A nanobody against an antibiotic biosynthesis monooxygenase

The starting design is a 121-residue nanobody that finds no confident pose on its target, an antibiotic biosynthesis monooxygenase from Alphaproteobacteria. All structures and binding effects here are computed predictions, not measurements.

Target: MYIAMNRFKVIKGMEAEFEEVWRNRPRNLHEMEGYVSFNLLKGATAEDHTLYSSHTVWQTQENFVAWTKSQQFRDSHKGAGDRKPMFLGHPNFEGFESVEGVG

Starting nanobody: EVQLVESGGGTVQPGGSLRLSCEVSGTGFQFLFGGWDRQAPGKQRELVATILFDGSALYADSVKGRFAISRDKDKNTVYLEMNNLKPEDTAVYYCDVLSEPSYKDRMGHSWGQGTQVTVSS

Numbering runs sequentially along each chain, without an antibody scheme. Every change is in the nanobody and is made to the reference, the best design so far.

What do S102E and K104S do in CDR3, where neither original residue has a dependable contact? The design ranks better and becomes the reference. A pose emerges, with E102 against target H90 and S104 grazing target F87 and P91. The more negative loop may suit a site bearing arginines, though neither change is tested alone.

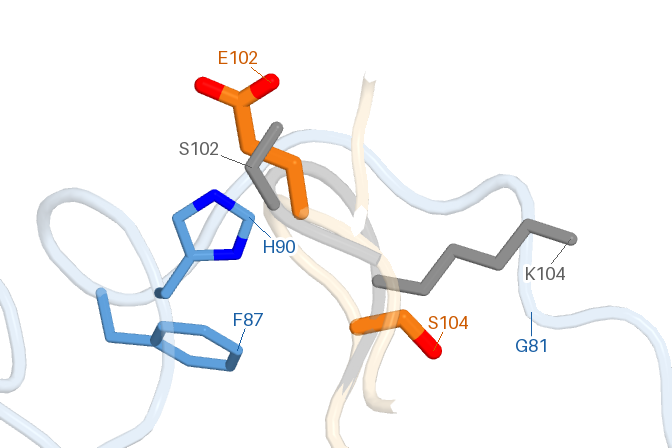
S102E and K104S near target G81, F87 and H90, with old side chains gray, new ones orange and target residues blue. Here and below, any dashes link polar atoms that lie close in one sampled model; a bond that most other predictions lack is treated as absent in the text.

L52 in CDR2 touches target Q61. In CDR3, E100 hydrogen-bonds to target N6, while D105 meets target F8, W22 and F87 and pairs with R25. How do L52F, E100Q and D105E fare? By the model, this design is far more likely to bind, and it becomes the reference. F52 adds target V65, Q100 keeps the N6 bond, and E105 forms salt bridges with target R25 and R83. Greater reach at 52 and 105 plausibly helps, but the credit is shared.

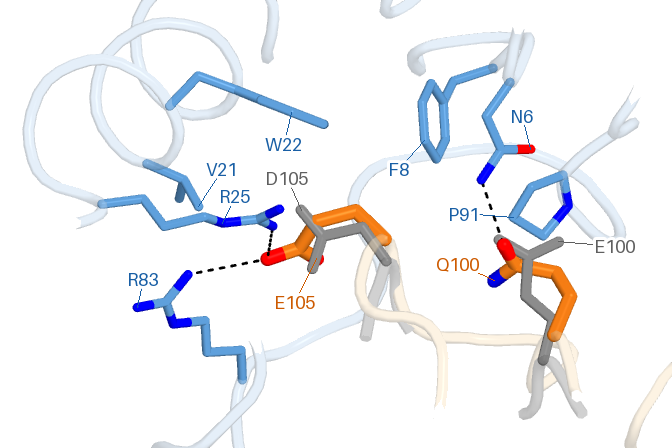
D105E and E100Q with target N6, W22, R25 and R83.

What follows from T50H and L98R, when T50 in CDR2 skims target V65 and L98 in CDR3 rests on target F64, T68 and F73? The predicted effect is strongly negative. No reliable pose remains, perhaps because arginine brings charge into a largely nonpolar patch, although histidine may also crowd the interface.

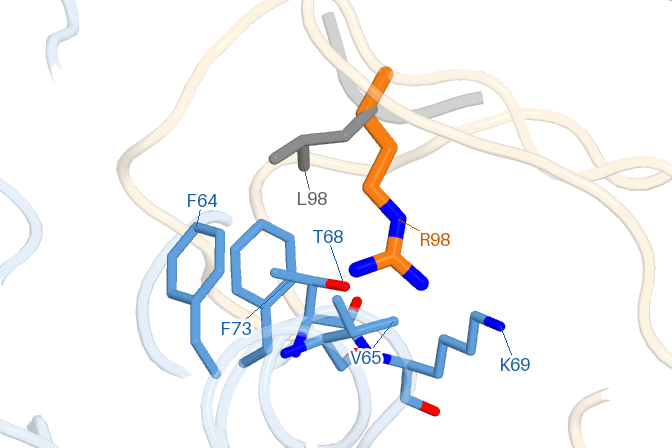
L98R laid onto the earlier pose, with target F64, T68 and F73.

S104 only brushes target F87 and P91. What does S104G do? It ranks far worse. Glycine makes the same faint contacts, which leaves the result unexplained locally. A looser CDR3 is one possibility, since the nanobody's L98 also loses target F64.

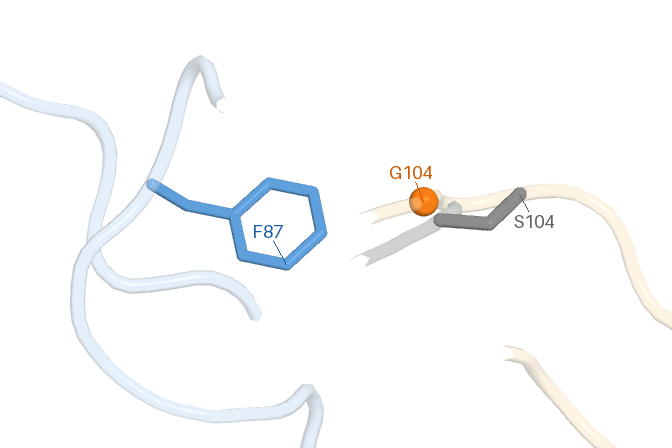
S104G beside target F87.

In CDR3, D96 forms a salt bridge with target K69, and G108 grazes target F73. How does the design respond to D96R and G108R? By the model, it is much less likely to bind. The pose shifts, R108 finds no lasting partner, and R96 puts a positive charge beside K69. Replacing attraction with repulsion is a likely contributor.

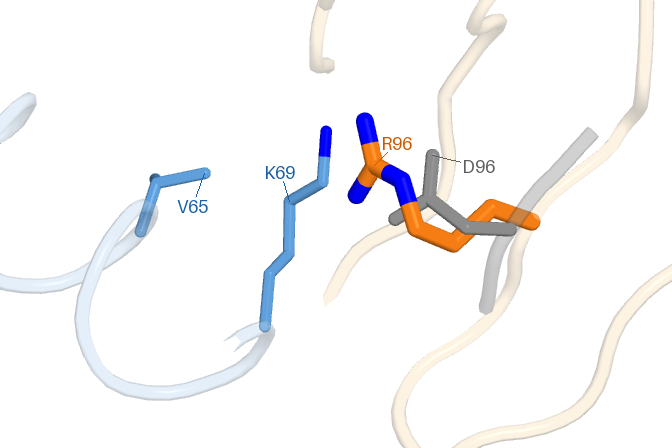
D96R with target V65 and K69.

What about F53L with L98Y, given that F53 in CDR2 lies on target F93 and L98 on target F64, T68 and F73? The pair ranks far worse. L53 loses its hold and Y98 misses F64. Contacts appear elsewhere, but apparently do not make up for the lost aromatic packing.

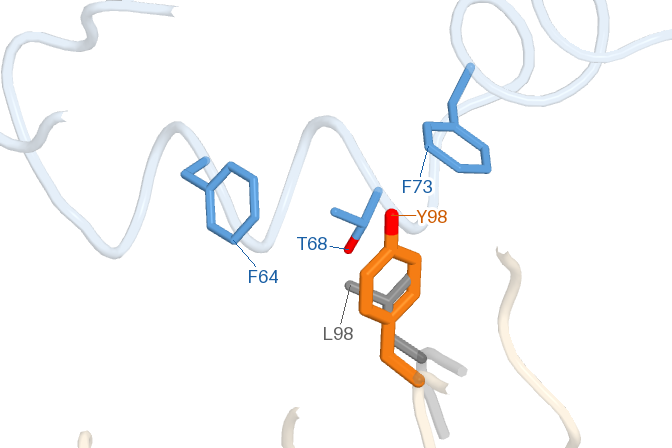
L98Y with target F64, T68 and F73.

F33 in CDR1 covers target F64, V65 and T68, L58 in CDR2 meets target Q61 and E62, and E105 bridges the target's arginines. What comes of F33D, L58F and E105S? The predicted effect is heavily negative. D33 hardly reaches F64, F58 keeps only E62, and S105 trades salt bridges for hydrogen bonds. Any of these losses could matter.

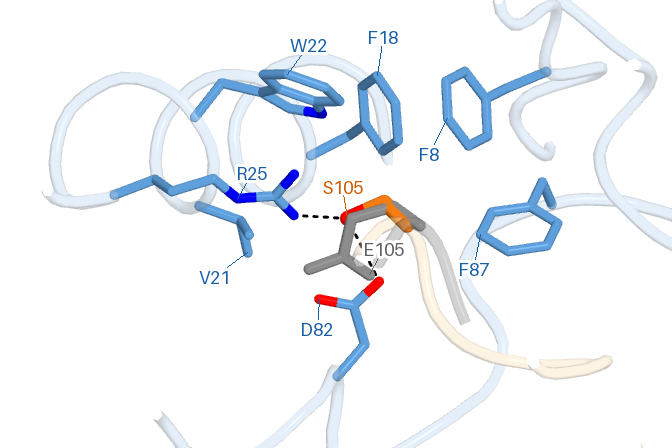
E105S with target F8, W22, R25 and D82.

How do P101V and E105D compare with the reference, whose P101 in CDR3 skims target P91 and whose E105 pairs with target R25 and R83? They rank much worse. V101 has no stable contact, and D105 keeps R25 but loses target R83 and W22. Aspartate seems too short to span the site, though valine may share the blame.

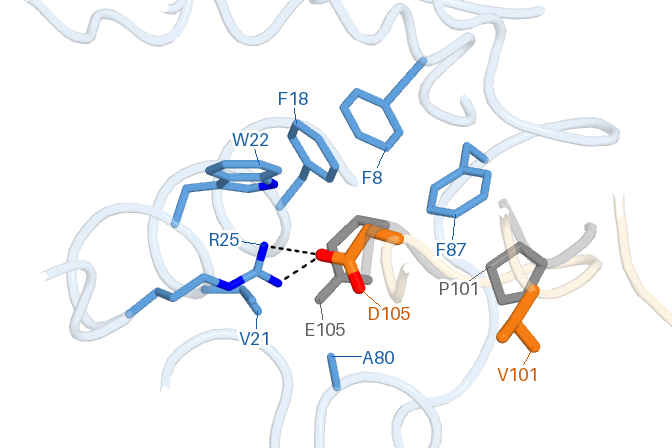
E105D and P101V with target F8, W22, R25 and F87.

F52 sits on target Q61 and V65, L58 on target Q61 and E62, and P101 at the edge of target P91. What is the effect of F52W, L58G and P101E? The variant is far less likely to bind, by the model, and has no settled pose. Added bulk at 52 or the missing side chain at 58 could disrupt CDR2 packing.

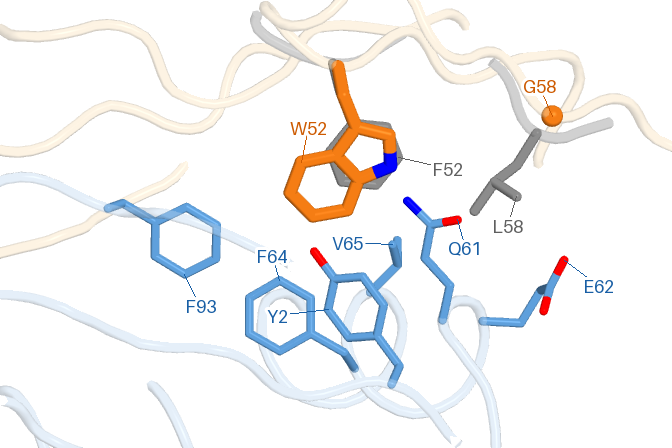
F52W and L58G with target Q61, E62, F64 and V65.

Where do P101L and E102I lead, starting from light contact with target P91 and packing on target H90? The design ranks far worse. Both contacts persist, so they offer no explanation. The nanobody's L58 and L98 lose target Q61 and F64 respectively, suggesting a wider disturbance.

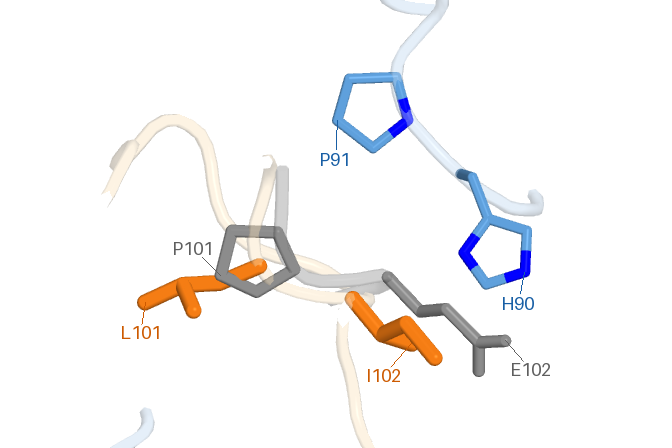
P101L and E102I beside target H90 and P91.

F33 packs against target F64, V65 and T68. How does F33Y fare? The predicted effect is positive, and this becomes the reference. Tyrosine retains the packing and hydrogen-bonds to T68, while the nanobody's Q30 gains target H90. The hydroxyl probably helps by finding a polar partner without displacing the ring.

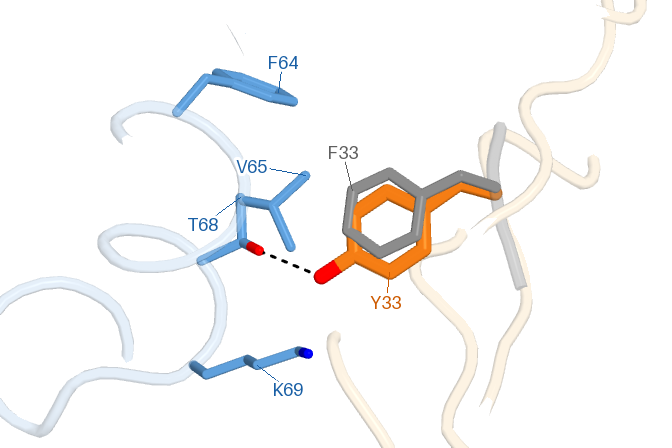
F33Y with target F64, V65, T68 and K69.

What happens with L58A, at the leucine touching target Q61 and E62? It ranks far worse, and the pose becomes uncertain. This single change suggests that leucine's bulk supports the interface, even against polar neighbors.

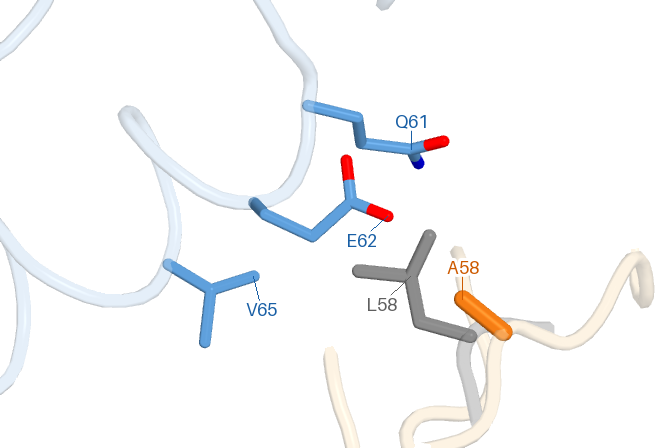
L58A laid onto the earlier pose, with target Q61, E62 and V65.

L58 meets target Q61 and E62, L98 meets target F64, T68 and F73, and M107 in CDR3 lies on target W67 and F73. What do L58F, L98I and M107G produce? By the model, binding is much less likely, and no dependable pose is found. Reshaping both leucines while removing methionine's side chain probably costs too much packing.

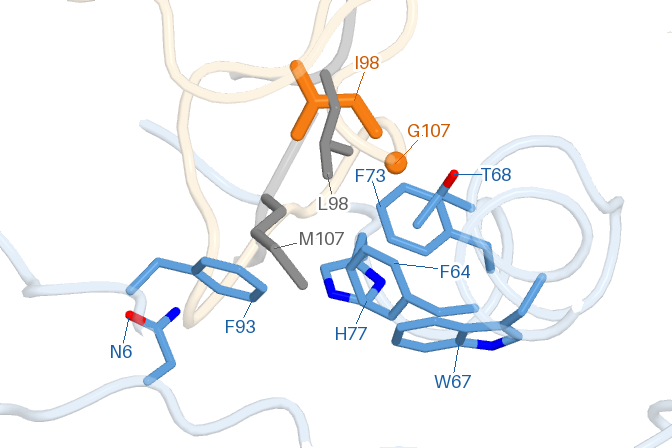
M107G and L98I laid onto the earlier pose, with target F64, W67 and F73.

How does P101S affect a position in only faint contact with target P91? It ranks about the same, so the reference stays. Serine touches P91 just as lightly, suggesting that the proline ring is not essential.

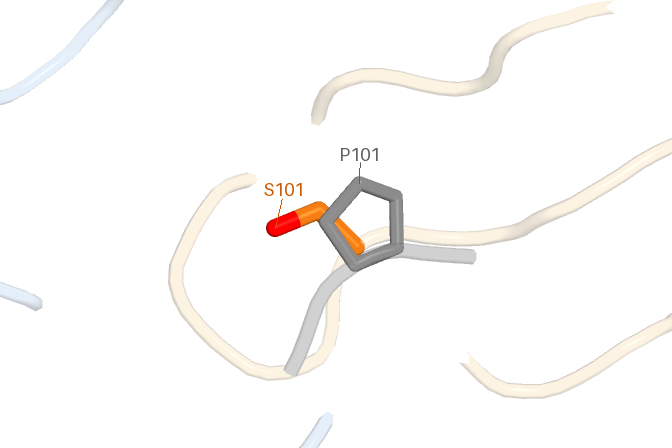
P101S, with no target residue close enough to draw.

And L58D, at the contact with target Q61 and E62? The predicted effect is strongly negative, with no trustworthy pose. Aspartate may repel E62, but since alanine also fares badly, lost nonpolar bulk could be enough.

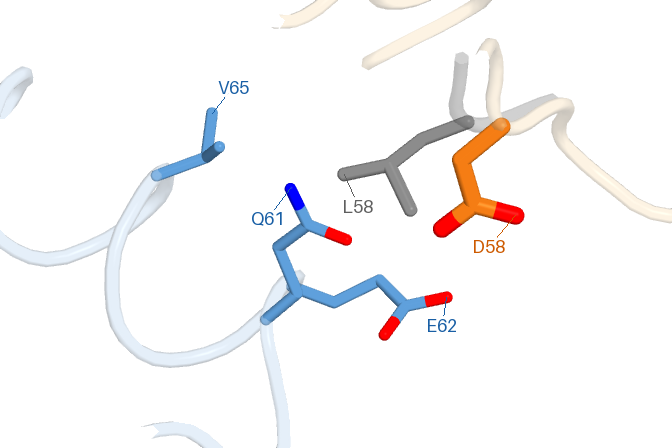
L58D laid onto the earlier pose, with target Q61, E62 and V65.

F52 now covers target Q61, F64 and V65, P101 skims target P91, and E105 pairs with target R25 and R83. How do F52V, P101V and E105T rank? Far worse than the reference. V52 scarcely reaches Q61, V101 loses contact, and T105 offers R25 a hydrogen bond in place of the salt bridges. Lost reach and charge are plausible causes.

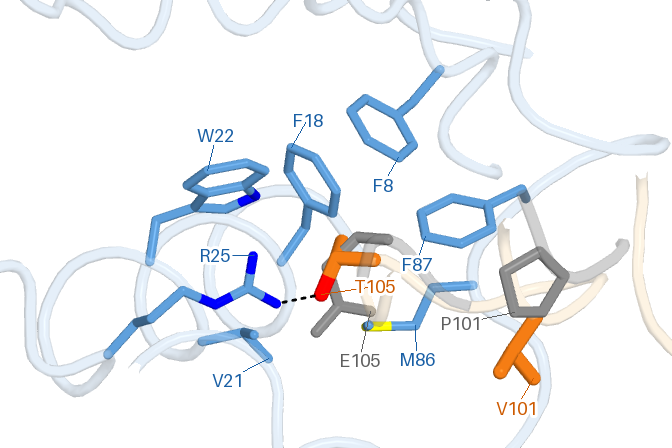
E105T and P101V with target F8, R25 and F87.

What results from L32R, S56G and M107Y, where L32 in CDR1 touches target F93, S56 in CDR2 grazes target Q61, and M107 meets target W67 and F73? The design ranks worse. G56 loses contact, yet R32 adds a hydrogen bond to the backbone of target P91, and Y107 gains target N6, H77 and F93. These gains do not explain the decline; burying polar groups may carry a cost.

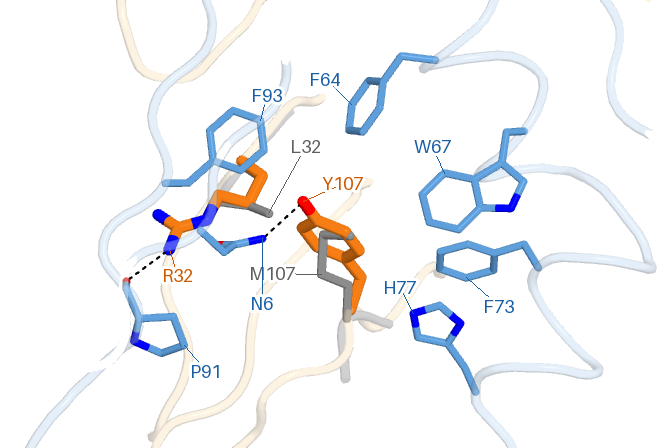
M107Y and L32R with target N6, W67, H77, P91 and F93.

T50 brushes target V65, L58 meets target Q61 and E62, and E102 lies on target H90. What do T50L, L58Y and E102D do? By the model, the variant is far less likely to bind. L50 packs on V65 and D102 keeps H90, but Y58 loses Q61, and the nanobody's Y33 and F52 both lose target F64. The larger CDR2 residues may unsettle their neighbors.

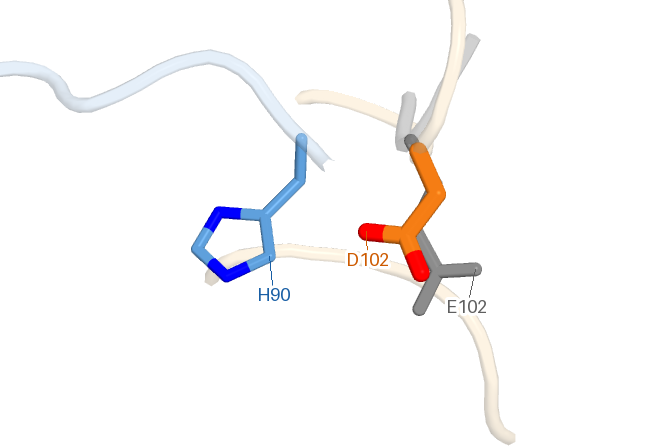
E102D beside target H90.

L98 spans target F64, T68 and F73. What is the predicted effect of L98V? It is strongly negative. Valine retains only T68, the pose shifts, and the nanobody's E105 loses its salt bridge to target R25. The shorter side chain apparently cannot reach the aromatic rings that help seat CDR3.

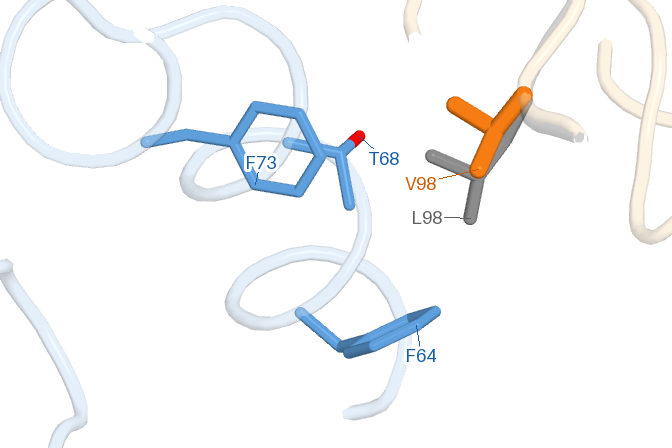
L98V with target F64, T68 and F73.

The best design overall is the reference established by F33Y, which also carries L52F, E100Q, S102E, K104S and D105E. It ranks far better than the start and has a confident predicted interface.

Final nanobody: EVQLVESGGGTVQPGGSLRLSCEVSGTGFQFLYGGWDRQAPGKQRELVATIFFDGSALYADSVKGRFAISRDKDKNTVYLEMNNLKPEDTAVYYCDVLSQPEYSERMGHSWGQGTQVTVSS

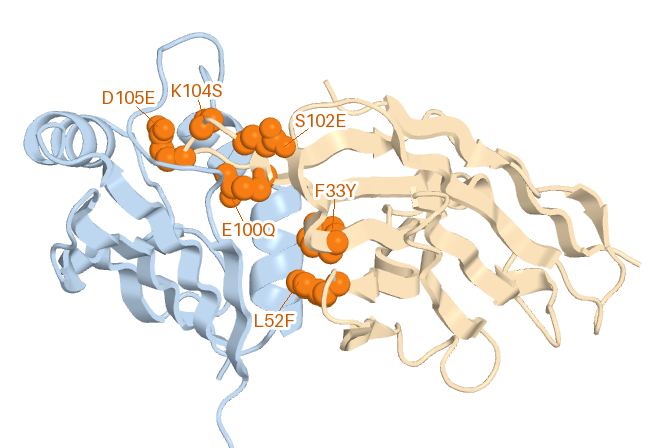
The final complex, with the target pale blue, the nanobody pale orange and side chains that differ from the start as orange spheres.

The predictions favor close packing along the target's helical face from Q61 to F73. The nanobody supplies leucines at 58 and 98, phenylalanine at 52, methionine at 107, and a tyrosine at 33 that also hydrogen-bonds to target T68. Its L32 and F53 cover target F93, while Q100 bonds to target N6 and E102 rests on target H90.

They also favor acids facing the target's positive charges, with D37 and D96 at target K69 and the long E105 between target R25 and R83, although this evidence comes from modeled contacts and combined changes. Single changes argue most clearly against shortening L58 or L98, making 58 acidic, or placing glycine at 104, whereas position 101 tolerates serine. Positive charge beside target K69 also looks best avoided, and extra contacts alone do not ensure better predicted binding.